The target was the bacterial alkylphosphonate utilization protein PhnA: MLRAFFYNGAHFPSQQDPIMSNTDDNDTRTVRDSNGNPLANGDSVQLIKDLKVKGTSVTLKRGTIAKNIRLTDDDEEIECNVEKVKGLVLKTAFLKKV

The starting binder was an antibody Fv, with a heavy chain (HC) and a light chain (LC): VH: EVQLVESGGGLVQPGGSLRLSCAASGFTIDEYLINWVRQAPGKGLEWVSWILIGFNAIYYADSVKGRFTISRDNAKNSLSLQMNSLRDEDTAVYYCARVLGVGPYGGMDVWGQGTTVTVSS VL: DIQMTQSPSSVSASVGDRVTITCRASQGIDKSLAWYQQKPGKAPKFLIYARRNLHSGVPSRFSGSGSGTDFTLTISSLQPEDFATYYCLQSDEMPYTFGGGTKVEIK

The predicted pose of the binder on its target:
Amino acid sequence: MLRAFFYNGAHFPSQQDPIMSNTDDNDTRTVRDSNGNPLANGDSVQLIKDLKVKGTSVTLKRGTIAKNIRLTDDDEEIECNVEKVKGLVLKTAFLKKV
Amino acid sequence: EVQLVESGGGLVQPGGSLRLSCAASGFTIDEYLINWVRQAPGKGLEWVSWILIGFNAIYYADSVKGRFTISRDNAKNSLSLQMNSLRDEDTAVYYCARVLGVGPYGGMDVWGQGTTVTVSS
Amino acid sequence: DIQMTQSPSSVSASVGDRVTITCRASQGIDKSLAWYQQKPGKAPKFLIYARRNLHSGVPSRFSGSGSGTDFTLTISSLQPEDFATYYCLQSDEMPYTFGGGTKVEIK
């Protein structure tokens, strides 16, 4: 499973089917960090382990702060900025809210 | 709107040097991963270098390593490719391209029109 | 390095024909494959990413499939504006490598 990758497209390619779900919106879409804390747009998170950025030789080190997170349609991922770089997608299992 | 423009190509002798520029508009270049890609006359595409400005991470293909150097000018929203010790096989159209993603979502979504480098005696 | 072997090197086809282009990786690249179209004198145009996802504005007659090592680009009904050279690109690991290209010529 991918842990970190770079993607700056407007729409993630594995967007779920058009099951225009009657699923409960807020409860089923709560994005949580590795400790279960809820995450929201604009939060900052910290990496709890080193993450290799797929397809590059860049490794984001444990302790790195990712700022200005943005929630996606996937509740196990966030898009974020690290320094000036945007479009980093990180799995929430490797993050803690700061 | 979103554009990349290469410049600085020309005719140069073997062993000579050229400096190419890649200027971005409609987006901030240091927020993205940028590739240089070249195409020799009548040939296919060849990746030359990869830069992620925000992490100061730069990588070169073996064929150009040690001869080509990328630098950036954040004030000008541009990159430069300094090409030294040029060889006949460096003759190509040079493109800079903005990377949409790498790995499973890989691709370059914005390309410049290219600038031509001819290395000839 | 991952070699990308693209076939055929060229194909002549008539308007309305179905055209299939293949790309084979020298090792597994999962779904990390993109397709580009290039017309003479122009920069490459992004067609498909993640083996099968059409980039914005790409006509639906283009489709992609495959995984692992074997990938295809299909044009379901060839149009006059589709004559071009097509390239695959792997982005699974550096150095990123292109296939050798397939020139599609209108008969």

Numbering is sequential along each chain, and binder residues carry the label HC or LC. All structures and effects were computed by predicting and scoring the complex, and none was confirmed by experiment.

The site combined a hydrophobic patch with several lysines. HC F55 lay against target V58, L60, V82, V85 and L88, while HC D30, HC E31 and LC D92 formed salt bridges with target K84, K86 and K54, respectively. CDR-L3 and CDR-H2 met the target loop from G55 to S57, and CDR-H3 lay along the target's N-terminal segment. Each variant was built on the best design so far, called the template, and compared with it.

Replacing Y with N at LC position 96, in CDR-L3, lowered predicted affinity. The tyrosine had rested on target G55 and hydrogen-bonded to its backbone, whereas the variant could not be placed with confidence. Asparagine was probably too short to do either job.

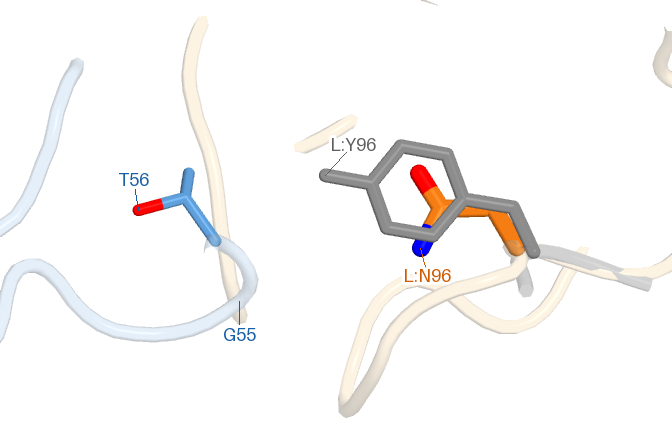
Y (gray) to N (orange) at LC position 96, with target G55 and T56 (blue) and the variant laid onto the template's pose. In every panel, a dashed line is a polar contact in that particular model; only those that persist from model to model count as bonds in the text.

The change of Y to V at HC position 105, in CDR-H3, left predicted affinity about the same. The ring's packing against target F5, Y7 and P13 disappeared, the pose shifted, and HC Y32 and HC L100 lost contacts in the same segment. The contacts did not explain why these losses cost so little.

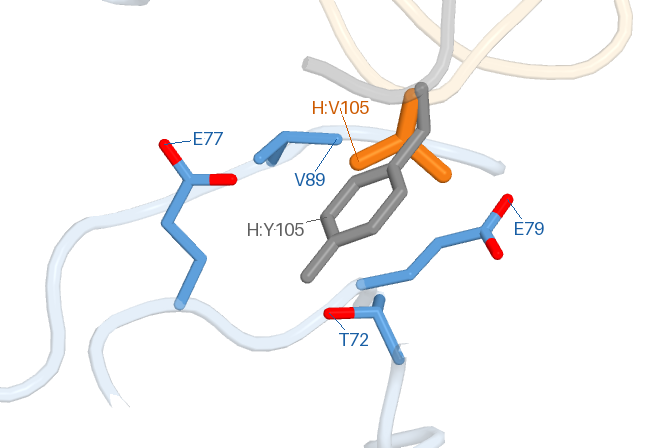
Y to V at HC position 105, with target T72, E77, E79 and V89 and the template laid onto the new pose.

Predicted affinity rose with M to E at LC position 94, and this variant became the template. The CDR-L3 glutamate packed against target T56, as methionine had, and added a hydrogen bond to the backbone of target S57. A carboxylate is a good partner for an exposed backbone amide, which plausibly explained the gain. Elsewhere, HC Y105 exchanged target F5 for V89, and LC Y49 left target P13.

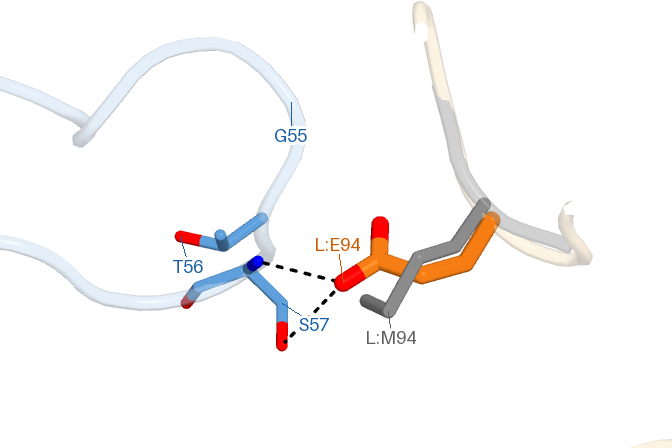
M to E at LC position 94, with target G55, T56 and S57 and the earlier binder laid onto the new pose.

A variant with L to I at HC position 100 was roughly level with the template by the score and was not kept. In the template, this CDR-H3 leucine only grazed target Y7. Isoleucine found no stable partner in a shifted pose, so little appeared to depend on either isomer.

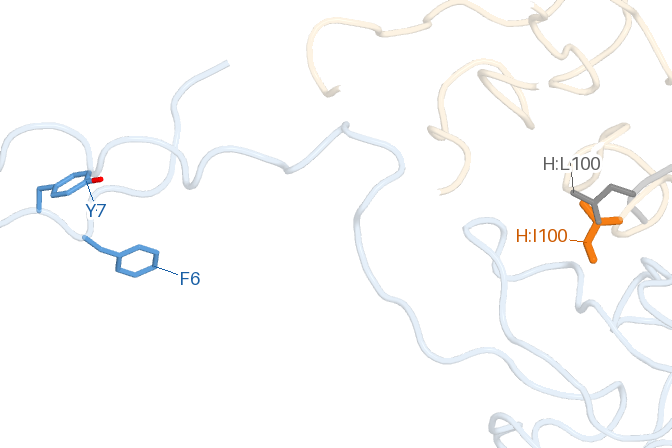
L to I at HC position 100, with target F6 and Y7.

Replacement of G with D at HC position 54, in CDR-H2, was expected to reduce affinity greatly. Glycine had made marginal contact with target E83 and V85, and no reliable pose emerged with aspartate. The new side chain may have crowded the site beside HC F55, repelled target E83, or strained a turn that needed glycine.

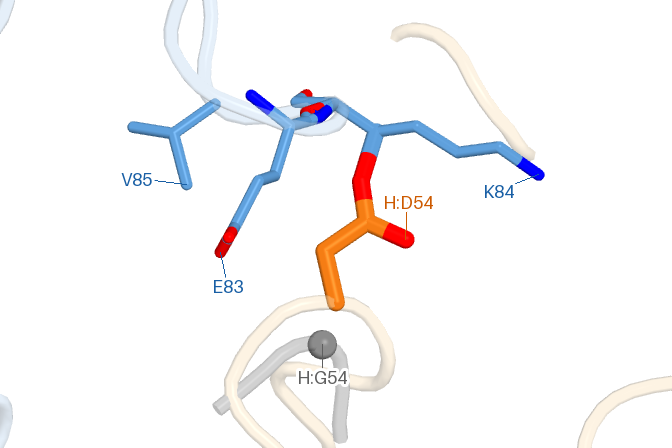
G to D at HC position 54, with target E83, K84 and V85.

With D to L at LC position 30, predicted affinity fell sharply. The CDR-L1 aspartate had formed a salt bridge with target K54, and the variant's placement was uncertain. Leucine resembles aspartate in shape but has no charge, which suggested that the ion pair mattered.

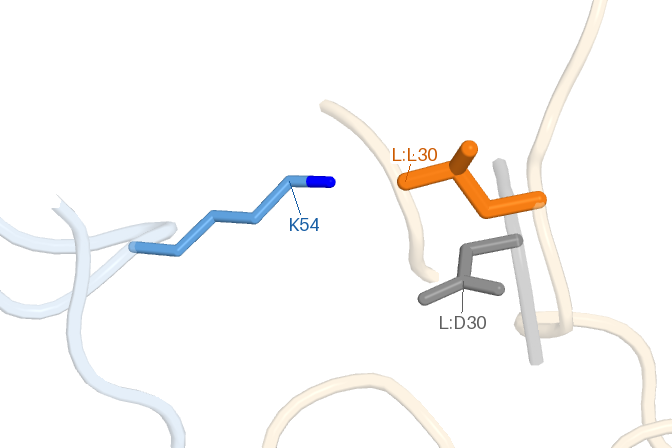
D to L at LC position 30, with target K54.

The variant carrying D to W at HC position 30, in CDR-H1, was inferior by the score. A salt bridge to target K84 gave way to packing against the same lysine. HC V102 gained contact with target V53, and HC G103 a backbone hydrogen bond with target K54, but these apparently did not repay the lost charge pairing.

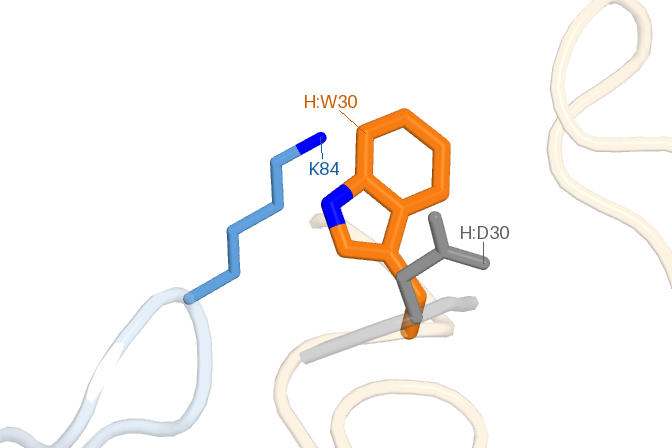
D to W at HC position 30, with target K84.

Changing L to P at LC position 54 had no appreciable effect on predicted affinity, and the template stood. Neither residue at this CDR-L2 position made a lasting contact with the target, consistent with a place outside the interface.

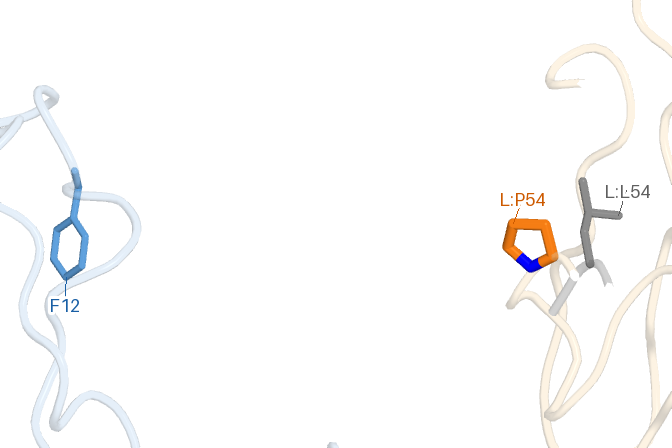
L to P at LC position 54, with target F12.

The replacement of Y with V at HC position 105, now made in the template containing LC E94, was again about neutral by the score and was set aside. Here tyrosine had hydrogen-bonded to target E77 and packed against V89. Valine met target K54 in a shifted pose, while HC G103 gained a backbone hydrogen bond with target G87 and HC P104 reached target T56. The loop seemed to trade one set of contacts for another of similar worth.

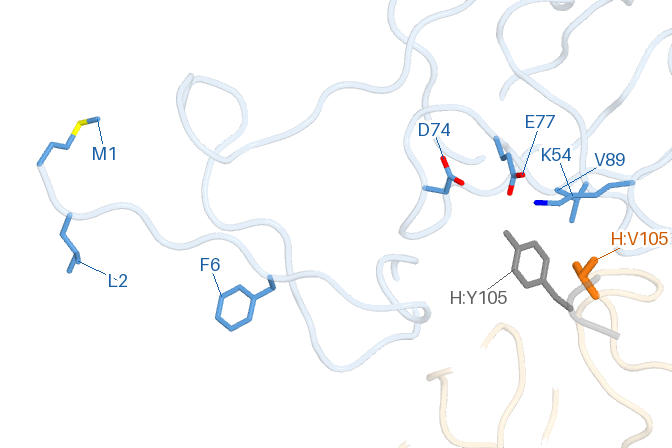
Y to V at HC position 105, with target residues including K54, E77 and V89.

Exchanging G for F at HC position 101 was expected to enhance affinity, and the replacement was carried forward. Glycine had only brushed target F6 and G87. Phenylalanine packed against target E79, and HC Y32 gained contact with target K86. The ring probably filled vacant space between CDR-H3 and the target's strands, where even a glutamate offers methylene groups for packing.

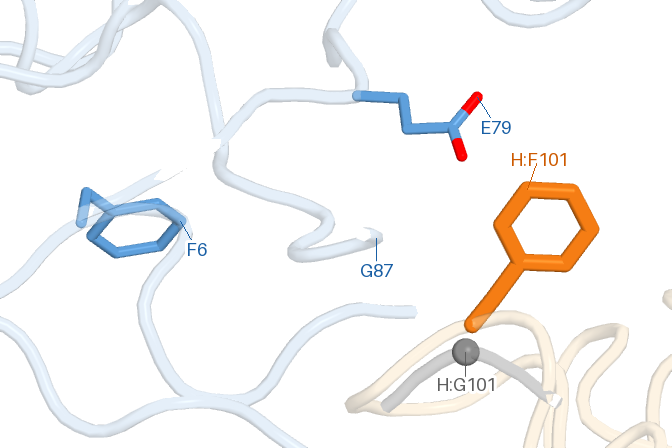
G to F at HC position 101, with target F6, E79 and G87.

Predicted affinity fell on changing K to R at LC position 31, in CDR-L1. Lysine had formed salt bridges with target D74 and E77, but arginine scarcely reached D74. Packing of HC Y32 on target K86 and of HC F55 on target L88 also lapsed. Since the charge was conserved, the broader guanidinium group presumably fitted less well.

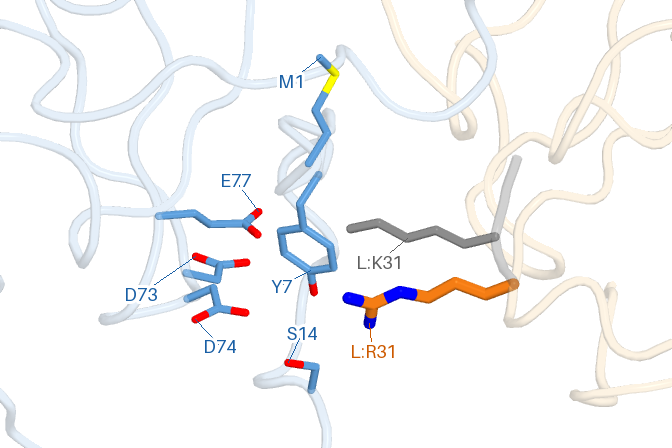
K to R at LC position 31, with target residues including D73, D74 and E77.

A variant with G to R at HC position 103, in CDR-H3, was inferior to the template by the score. Glycine had lightly touched target V53, K54 and T56. Arginine packed against target V89 and hydrogen-bonded to its backbone, but came close to target K91, and HC Y32 lost target K86. Charge repulsion, added bulk or lost flexibility may have outweighed the new contacts.

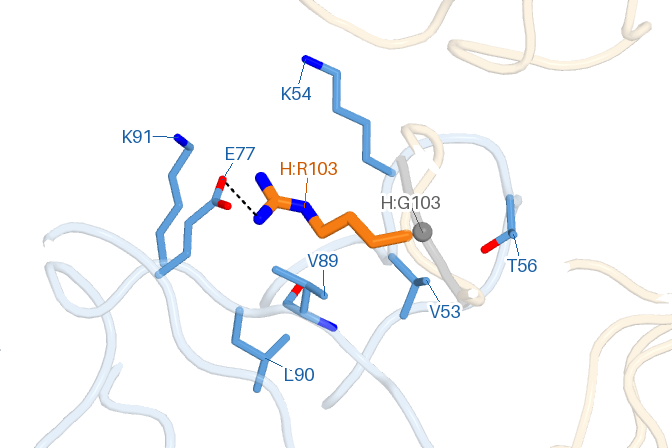
G to R at HC position 103, with target residues including K54, V89 and K91.

For G to W at HC position 103, predicted affinity fell steeply. Tryptophan gave up glycine's light contacts and merely skimmed target V89. The pose moved, and although HC Y105 gained target K54, LC K31 lost its salt bridges to target D74 and E77. Together with the arginine variant, this suggested a need for a small or flexible residue.

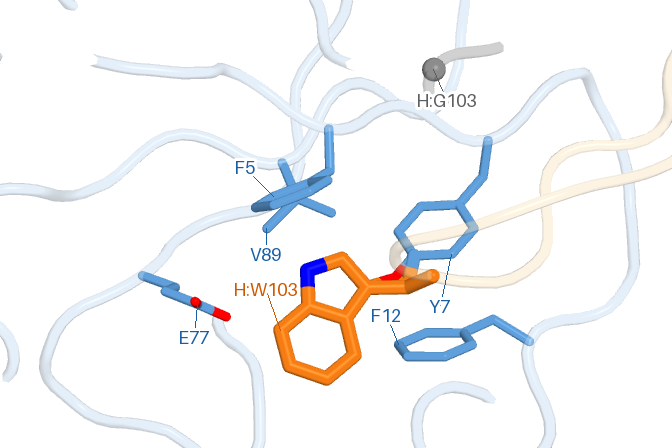
G to W at HC position 103, with target residues including E77 and V89 and the template laid onto the new pose.

Replacing K with Q at LC position 31 was expected to reduce affinity. Neutral glutamine held no stable contact where lysine had paired with target D74 and E77. As arginine had also fallen short, this acidic pair seemed to favor both the charge and the shape of lysine.

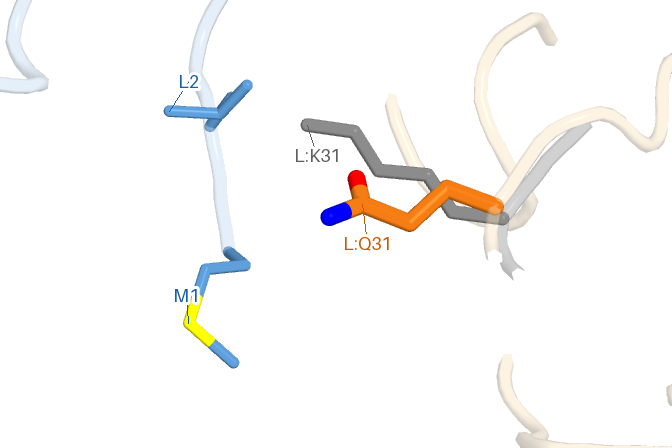
K to Q at LC position 31, with target M1 and L2 and the template laid onto the new pose.

The change of S to L at LC position 91, in CDR-L3, lowered predicted affinity. Both residues made only glancing contact with target G55, but the pose shifted. LC E94 gained a hydrogen bond to target S57, while HC Y32, W50 and Y105 lost their contacts with target K86, T56 and E77, respectively. The larger side chain probably disturbed neighboring loops.

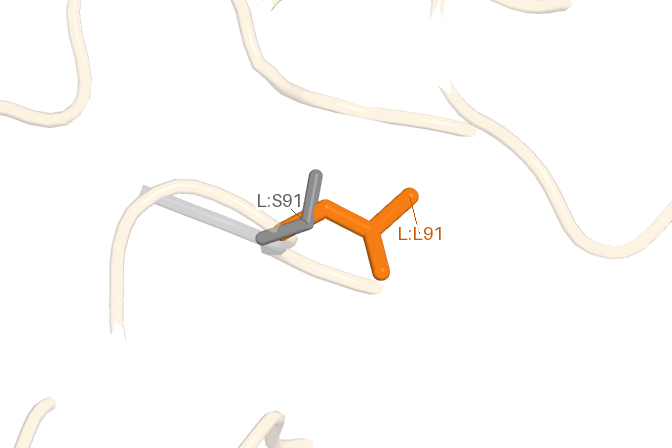
S to L at LC position 91, with no target residue near enough to be drawn.

The variant with P to S at HC position 104 was superior by the score and was retained. Proline had packed against target K54, whereas serine lay against target V89. Removing the proline ring may have let CDR-H3 settle along that strand, although the exchange of contacts alone did not establish the cause.

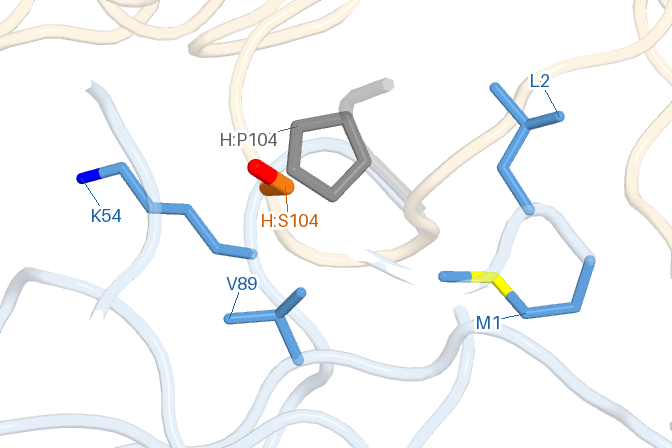
P to S at HC position 104, with target M1, L2, K54 and V89.

The best design combined M to E at LC position 94, G to F at HC position 101 and P to S at HC position 104. Its interface was modelled with confidence, and its predicted affinity stood far above that of the starting binder: VH: EVQLVESGGGLVQPGGSLRLSCAASGFTIDEYLINWVRQAPGKGLEWVSWILIGFNAIYYADSVKGRFTISRDNAKNSLSLQMNSLRDEDTAVYYCARVLFVGSYGGMDVWGQGTTVTVSS VL: DIQMTQSPSSVSASVGDRVTITCRASQGIDKSLAWYQQKPGKAPKFLIYARRNLHSGVPSRFSGSGSGTDFTLTISSLQPEDFATYYCLQSDEEPYTFGGGTKVEIK

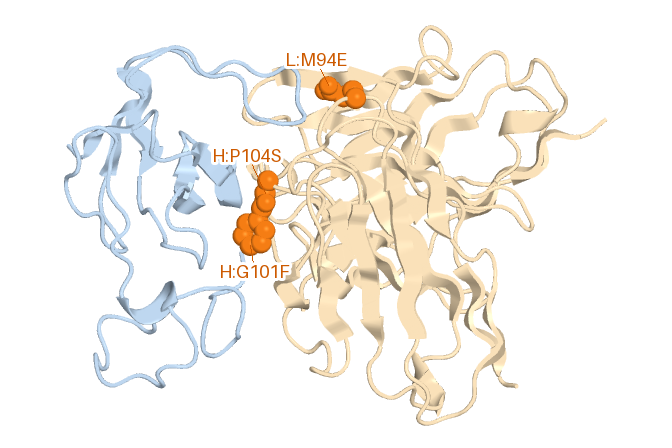
The whole final complex, with the target pale blue, the binder pale orange and the side chains that differ from the start as orange spheres.

Against PhnA, the predictions favored a hydrophobic center flanked by matched charges. Aromatic HC F55 covered the target's valine and leucine patch, with HC L52 beside it, although neither was varied. A ring at HC position 101 lay over target E79 and V89, next to backbone hydrogen bonds from HC V102 to target G87 and V89. Acidic HC D30 and E31 met target K84 and K86, LC D30 and D92 shared target K54, and LC K31 paired with target D74 and E77. The target loop from G55 to S57 was best served by side chains able both to pack and to bond to its backbone, namely LC Y96 and E94, with HC W50 adding contact.

The predictions also favored glycine at HC positions 54 and 103, serine over proline at HC position 104, and serine over leucine at LC position 91. They tolerated the replacements tried at HC positions 100 and 105 and LC position 54. They weighed against removing the aspartate at position 30 of either chain, shortening LC Y96, or exchanging LC K31, even for arginine.